The target is a dienelactone hydrolase family protein from Kurthia.

Target sequence: MQLVGFSVGATVAWLCSEHPAVQKVLCFYGSRIRSYTNVIPKVPVQMVFGKNEKAFSPENVRIGLNEYTLVTFEIVEGAHGFANLYNQMYREQTTKRVLQQWFDLK

Starting binder sequence: GVVVIEATLKNGRFTNVSPRDAEDDDDPSPSAVATVDGDTARFVVPPKDDLIVINADEVPDGTTIRVVYRR

A model of the two together, with the target as the first chain:
Amino acid sequence: MQLVGFSVGATVAWLCSEHPAVQKVLCFYGSRIRSYTNVIPKVPVQMVFGKNEKAFSPENVRIGLNEYTLVTFEIVEGAHGFANLYNQMYREQTTKRVLQQWFDLK
Amino acid sequence: GVVVIEATLKNGRFTNVSPRDAEDDDDPSPSAVATVDGDTARFVVPPKDDLIVINADEVPDGTTIRVVYRR
Repeated sequence: MQLVGFSVGATVAWLCSEHPAVQKVLCFYGSRIRSYTNVIPKVPVQMVFGKNEKAFSPENVRIGLNEYTLVTFEIVEGAHGFANLYNQMYREQTTKRVLQQWFDLK
Repeated sequence: GVVVIEATLKNGRFTNVSPRDAEDDDDPSPSAVATVDGDTARFVVPPKDDLIVINADEVPDGTTIRVVYRR
């Protein structure tokens, strides 16, 4: 089972990363992950935030997770919702690149 | 065996738990079965290579997110 989560769905996917049924996880702008940094992932997790998050600093989330070797963390140009196809701030090339990189993970 | 993932949002709502990929993509959508009942989403997950896409609205500060695994 492979999980892709967006916003709150990304936090759900992160919480699932410690379960043996999960094989890999992609988290887009899971703002609440900052409240669950004590989860220990058992599988590869790619985690992506837009630079322009207004309620918190994505860099502080990176610091809270930097000991987890299974976590690949990236901050990209964009706001919350940058990977939502129906959002005016949708960033197609960034989203497609992230998805391709994640599908290529083993 | 079959795994059931149950996610609950205290003071929040799921809007949709469905495939969300580039709809013009050649890759298939996830085949997992998902149901949504306001603050609770359930995923009946086959034990293999299925992809699950999880979407929910942004929720207020103080919302608690809980995940439970069932068989």

All structures and effects on binding here are a model's predictions, plausible but unmeasured.

What do A56V and Y69R do to the starting binder? Its Ala56 touches target Val8, while its Tyr69 meets target His19 and hydrogen-bonds to the backbone of Leu15. The variant is predicted to bind worse, so the starting binder remains the working design. The model cannot place the variant reliably; valine may crowd the interface, or arginine may be a poor replacement for a ring.

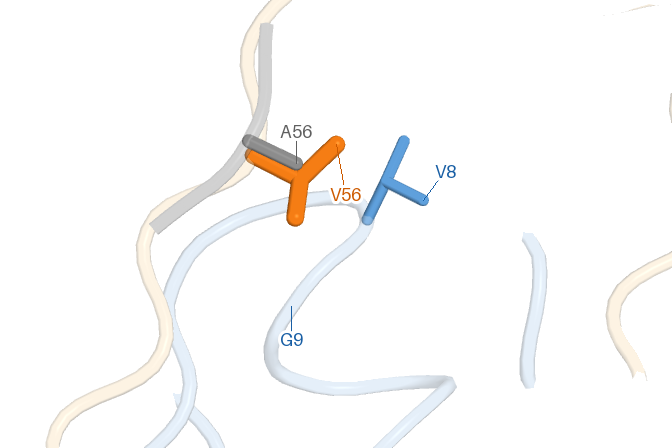
A56V near target Val8 and Gly9, with the old side chain gray, the new one orange and target residues blue. These views use one predicted model apiece and draw its polar contacts as dashes; some don't hold up in repeat predictions, and the text doesn't count them.

How do I5L, F14Y and E23A fare? Binder Ile5 contacts target Met1 and Cys16, binder Phe14 contacts target Val12, and binder Glu23 has no lasting partner. The set is predicted to diminish binding and is dropped. Its placement is uncertain, though reshaping hydrophobic contacts may be the cost.

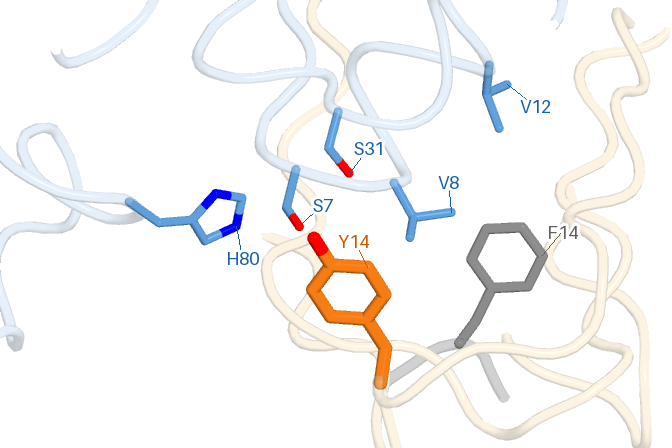
F14Y overlaid on the earlier pose, near target Val8, Val12 and His80.

What about I5W with I54T? Binder Ile5 lies against target Met1 and Cys16. Binder Ile54 forms backbone hydrogen bonds with target Val4 and Phe6 and touches Gly9 and Val12. The pair is predicted to be deleterious and is discarded. No dependable complex emerges; tryptophan could be too bulky, or threonine too polar.

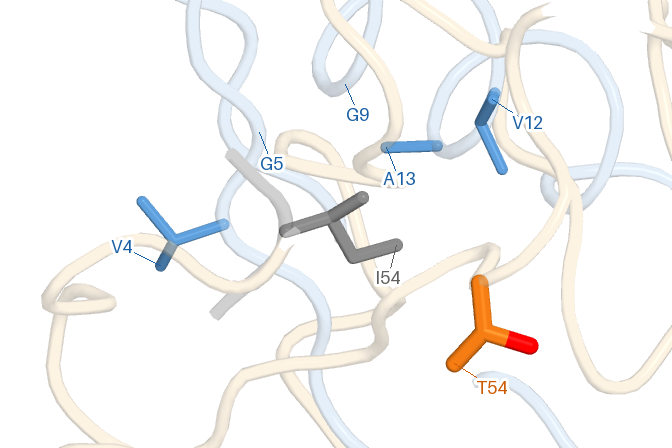
I54T overlaid on the earlier pose, near target Val4, Gly9 and Val12.

What follows from L51T and Y69F? Binder Leu51 rests against target Gln2, Trp102 and Phe103, and binder Tyr69 engages target Leu15 and His19. The modelled interface improves, and this becomes the working design. Thr51 keeps the same partners, while Phe69 gives up the hydrogen bond and touches target Met1, Cys16, His19 and Val22. Binder Ile5 and Val67 lose target Met1 and Cys16, respectively. Removing the hydroxyl may let the ring settle into a largely nonpolar patch, but either substitution could be responsible.

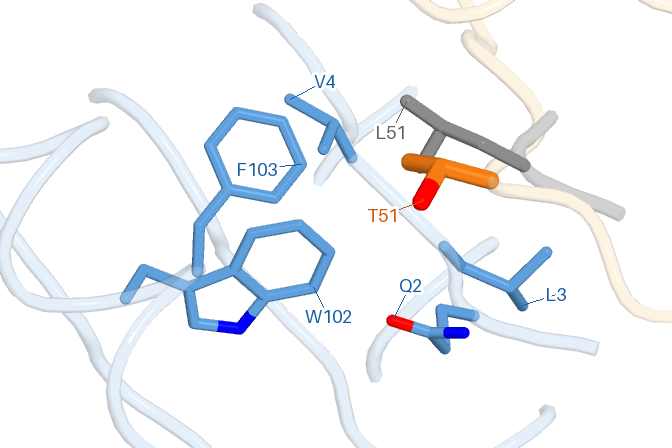
L51T beside target Gln2, Trp102 and Phe103.

What happens with V53F, I54Y and F69S? Binder Val53 touches target Phe6, binder Ile54 touches target Leu3, Gly9 and Val12, and Phe69 occupies the patch just described. By the model, this variant is far less likely to bind, and it is set aside. It has no reliable placement; added rings may crowd the paired strands, while serine would leave the patch uncovered.

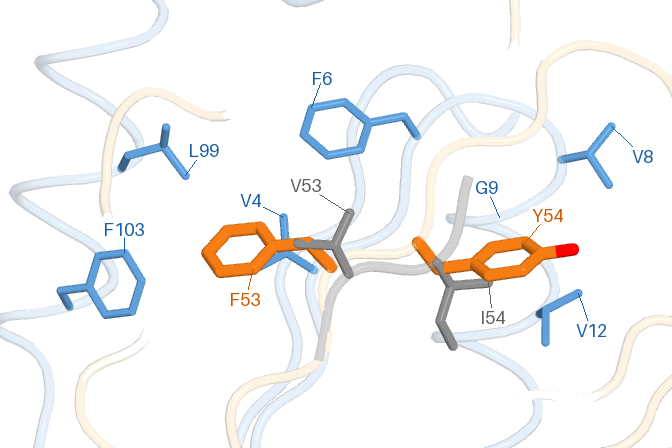
I54Y and V53F near target Phe6, Gly9 and Val12.

How does the binder respond to E58Y and I65W? Its Glu58 hydrogen-bonds to target Ser31 and His80. Its Ile65 touches target Thr11 and Leu15 and makes a backbone hydrogen bond to Tyr36. Predicted binding falls sharply, and neither substitution is kept. With the complex uncertain, lost polar contacts and an oversized tryptophan are both possible causes.

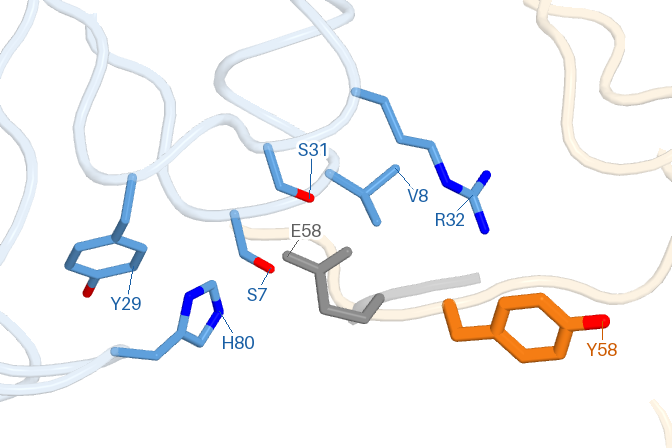
E58Y near target Ser31, Arg32 and His80.

And I52Q with E58V? Binder Ile52 pairs its backbone with target Gln2 and Val4 and touches Leu3, while binder Glu58 bonds to target Ser31 and His80. The variant is predicted to bind much worse and is dropped. The model finds no convincing arrangement. Glutamine may suit the nonpolar contact poorly, and valine's side chain cannot hydrogen-bond.

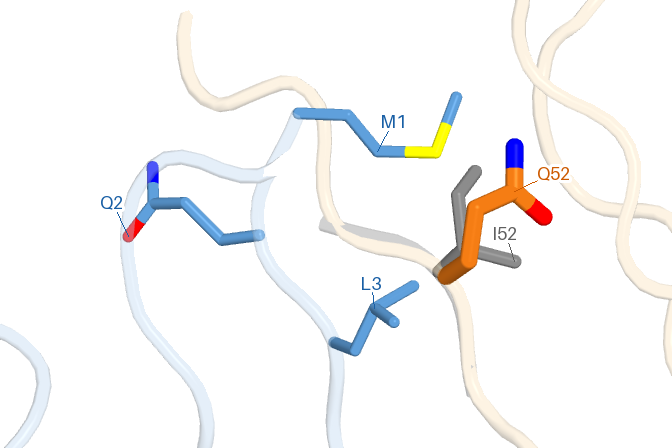
I52Q beside target Met1, Gln2 and Leu3.

What comes of T51V and F69L? Binder Thr51 meets target Gln2, Trp102 and Phe103; binder Phe69 meets target Met1, Cys16, His19 and Val22. The pair is predicted to be roughly neutral, and the working design stands. Val51 retains Gln2 and Trp102, Leu69 retains Cys16 and His19, and binder Ile65 now leans on target Tyr36. Similar shape at 51 and hydrophobic character at 69 seem sufficient.

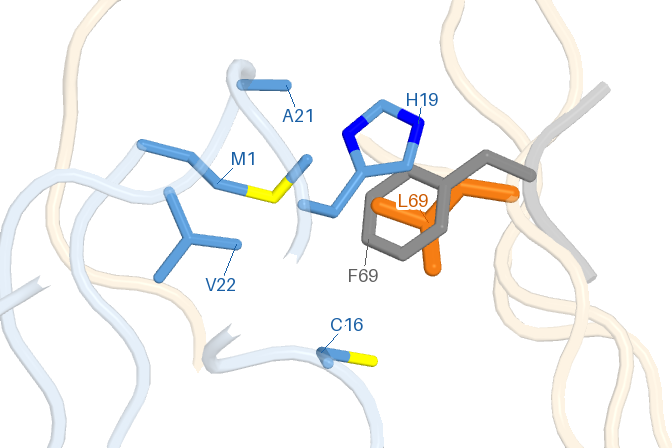
F69L near target Cys16, His19 and Val22.

What if the binder takes I52V and I54V? Both isoleucines touch target Leu3, and Ile54 also reaches target Gly9 and Val12. The substitutions are predicted to diminish binding greatly and are not kept. No trustworthy pose remains. Each removes just one carbon, suggesting that side-chain reach matters at one or both sites.

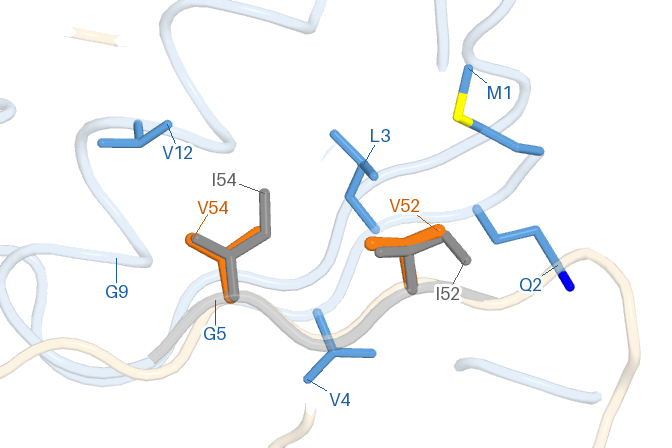
I54V and I52V near target Leu3, Gly9 and Val12.

How do A22S, P28L and A56Q play out? Binder Ala22 and Pro28 touch target Tyr86 and Phe103, respectively, while binder Ala56 touches target Val8 and bonds to its backbone. The modelled interface deteriorates, so the working design stays. Ser22 and Leu28 have no steady partners, though Gln56 keeps Val8 and adds a backbone bond to target Gly9. The binder shifts, losing contacts with target Met1, Leu3 and Cys16, which may outweigh new ones with Val8, Arg32 and Tyr36.

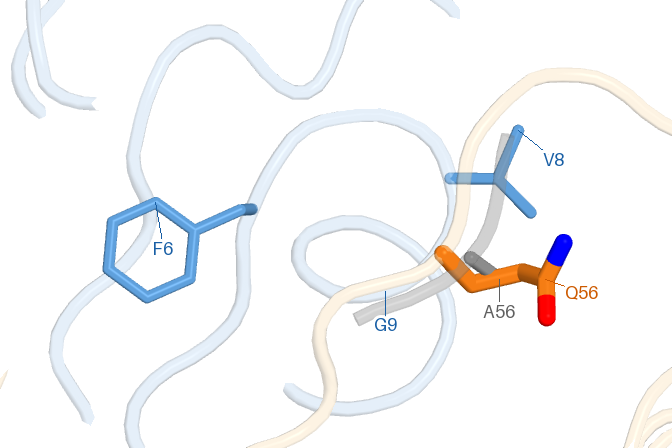
A56Q beside target Phe6, Val8 and Gly9.

What does I54T do alongside I65A? Binder Ile54 covers target Leu3, Gly9 and Val12, and binder Ile65 covers target Thr11 and Leu15. The combination is predicted to be strongly deleterious and is discarded. It cannot be positioned with confidence, plausibly because both substitutions remove hydrophobic surface facing the same target helix.

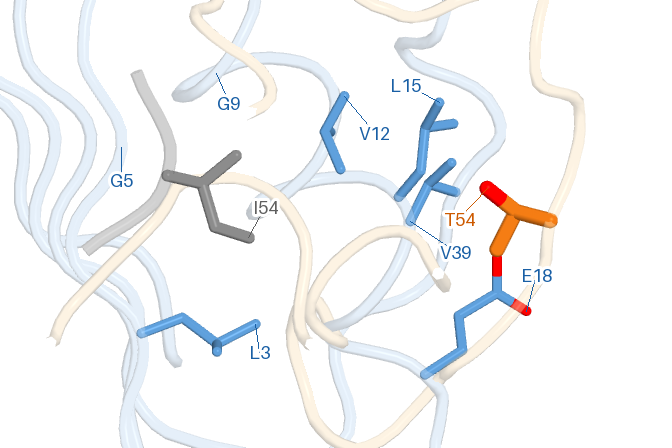
I54T overlaid on the earlier pose, with target Leu3, Gly9 and Val12.

Where do S18I, R20E and V59D lead? Binder Ser18 has no steady partner, while binder Arg20 and Val59 touch target Phe6 and Val8, respectively. The variant is predicted to bind far worse and is left behind. Its pose is unresolved, but acidic groups facing these nonpolar residues would probably be costly to pull out of water.

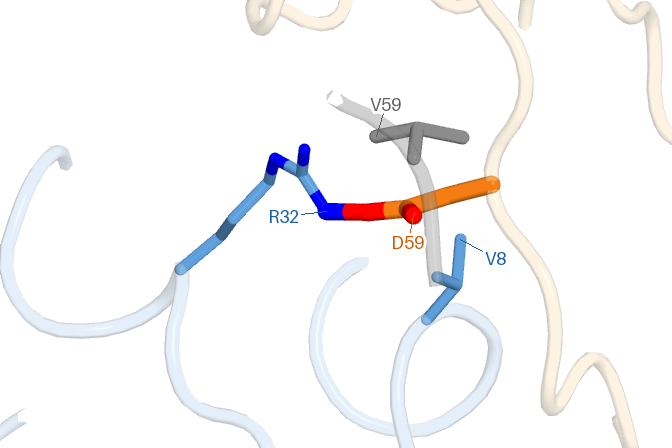
V59D near target Val8 and Arg32.

What about pairing I52V with F69R? Binder Ile52 touches target Leu3, and binder Phe69 sits among target Met1, Cys16, His19 and Val22. Binding becomes much less likely, by the model, and the working design is unchanged. No clear complex forms in the prediction. Shortened reach at 52, a charge in the patch at 69, or both could explain this.

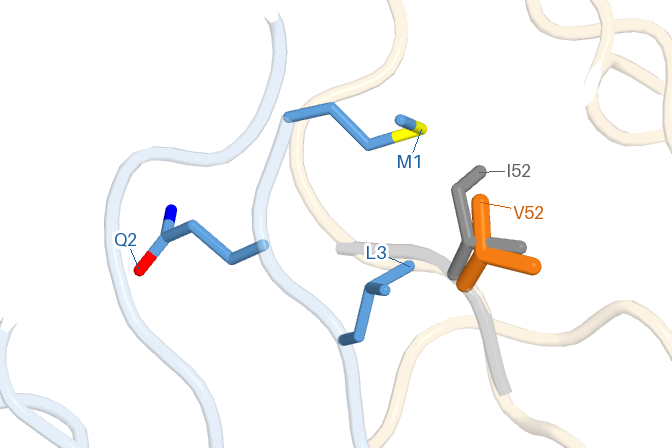
I52V beside target Met1, Gln2 and Leu3.

What is the effect of S29F and V67L? Binder Ser29 only grazes target Phe103, whereas binder Val67 rests on target Val12 and Leu15. Predicted binding drops steeply, and the pair is rejected. The model offers no firm placement, so crowding by either larger side chain is only a guess.

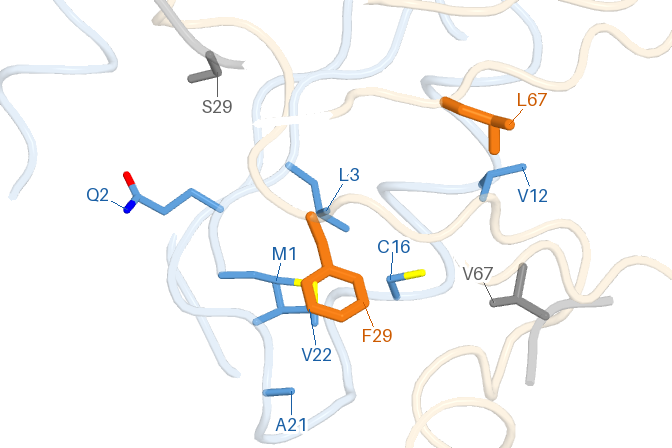
V67L and S29F overlaid on the earlier pose, with target Leu3, Val12 and Cys16.

How about S31N, A32V and T35E? Binder Ser31 and Ala32 lie in a loop and Thr35 in a strand, none in steady contact with the target. The set is predicted to boost binding and joins the working design. The new residues also lack steady partners, but the binder shifts. Its Leu9 and Gly12 reach target Arg32, and its Arg13 bonds to the backbone of target Ser35. Its Ile5, Val45 and Ala56 lose their packing against target Cys16, Met1 and Val8, respectively. These exchanges do not clearly explain the gain.

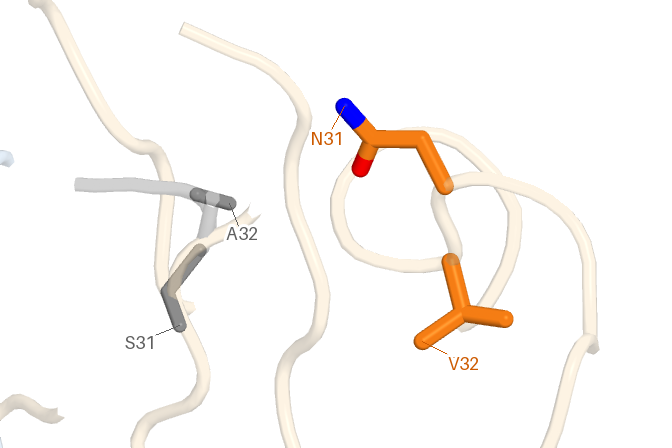
S31N and A32V, with the old binder overlaid on the new pose and no target residue near enough to draw.

What happens with P19V and D50R? Binder Pro19 now touches target Met1, Cys16 and His19. Binder Asp50 touches target Met1, hydrogen-bonds to its backbone and pairs with the backbone of Gln2. The variant is predicted to bind far better and becomes the working design. Val19 has no steady contact, and Arg50 keeps only the backbone pairing. The pose shifts again, restoring the packing of binder Ile5, Val45 and Ala56, while binder Ala7 leaves target Val12 and binder Leu9 and Gly12 leave target Arg32. The gain may come from this reseating, though neither substitution can be credited alone.

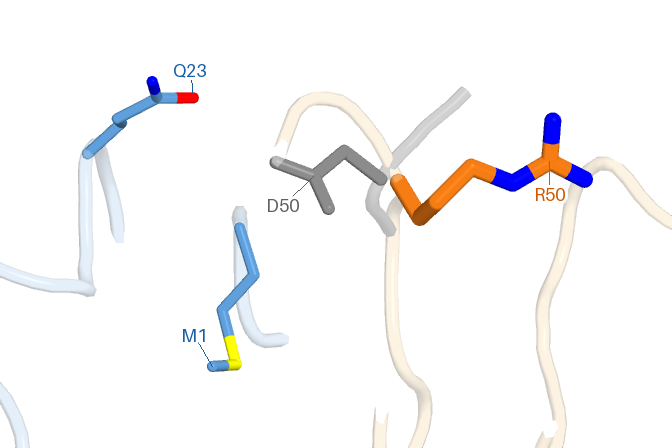
D50R near target Met1 and Gln23.

What do A56T and T63P bring? Binder Ala56 touches target Val8 and bonds to its backbone, and the backbone of binder Thr63 bonds to target Arg32. The modelled interface deteriorates markedly, so neither is kept. Pro63 preserves its bond, but Thr56 trades Val8 for a hydrogen bond to the backbone of target Gly9, and binder Asp61 loses its salt bridge to target Arg34. Every enlargement at 56 has accompanied a predicted loss, hinting at limited room, though none was tested alone.

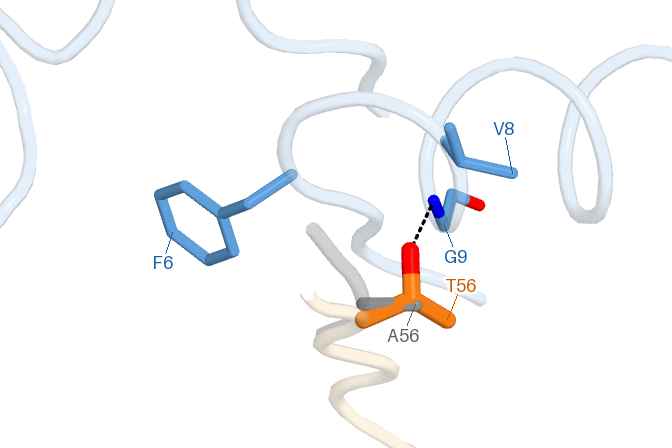
A56T beside target Phe6, Val8 and Gly9.

How do F43S, D49I and N55M fare? Binder Phe43 brushes target Val12, binder Asp49 skims target Met1, Gln2 and Gln23, and binder Asn55 lies against target Phe6. The set is predicted to be highly deleterious and is dropped. No reliable complex is available to explain why, though losing Phe43 might weaken the binder's own core.

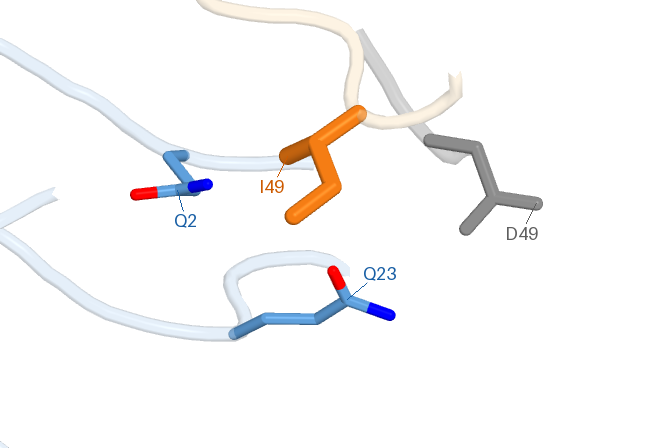
D49I near target Gln2 and Gln23.

Which design is best overall? It carries P19V, S31N, A32V, T35E, D50R, L51T and Y69F, has a confidently modelled interface, and is predicted to bind far better than the start.

Final binder sequence: GVVVIEATLKNGRFTNVSVRDAEDDDDPSPNVVAEVDGDTARFVVPPKDRTIVINADEVPDGTTIRVVFRR

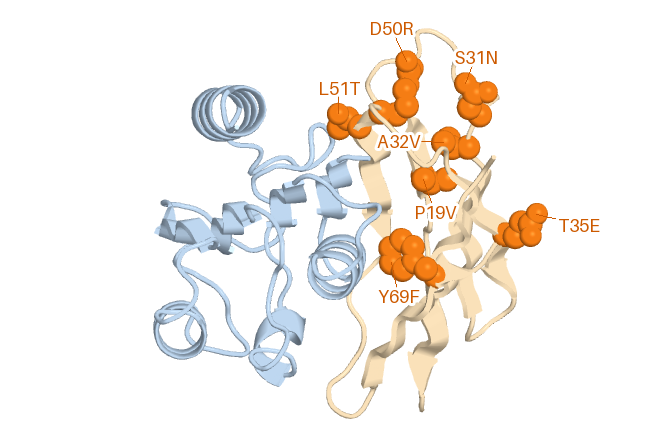
The whole final complex, with the target pale blue, the binder pale orange and side chains that differ from the start as orange spheres.

What does this target want from a binder? The predictions favor a strand at binder positions 50 to 56 whose backbone pairs with target Gln2, Val4, Phe6 and Val8, with isoleucines at 52 and 54 and a small alanine at 56. Position 51 accepts threonine or valine. They also favor hydrophobic cover from target Val8 to Val22, supplied by binder Ile5, Val59, Ile65, Val67 and phenylalanine or leucine at 69. In the binder's loop, Glu58 hydrogen-bonds to target His80, Asp61 forms a salt bridge with target Arg34, and the backbone at 60 and 63 holds target Arg32. Valine at 19 together with arginine at 50 is favored too, perhaps through the binder's seating.

The predictions argue against shrinking, enlarging or adding polarity to the central isoleucines, adding bulk at 56, 65 or 67, and placing charge at 59 or 69. Because substitutions always came in groups, each of these single-position preferences remains an inference.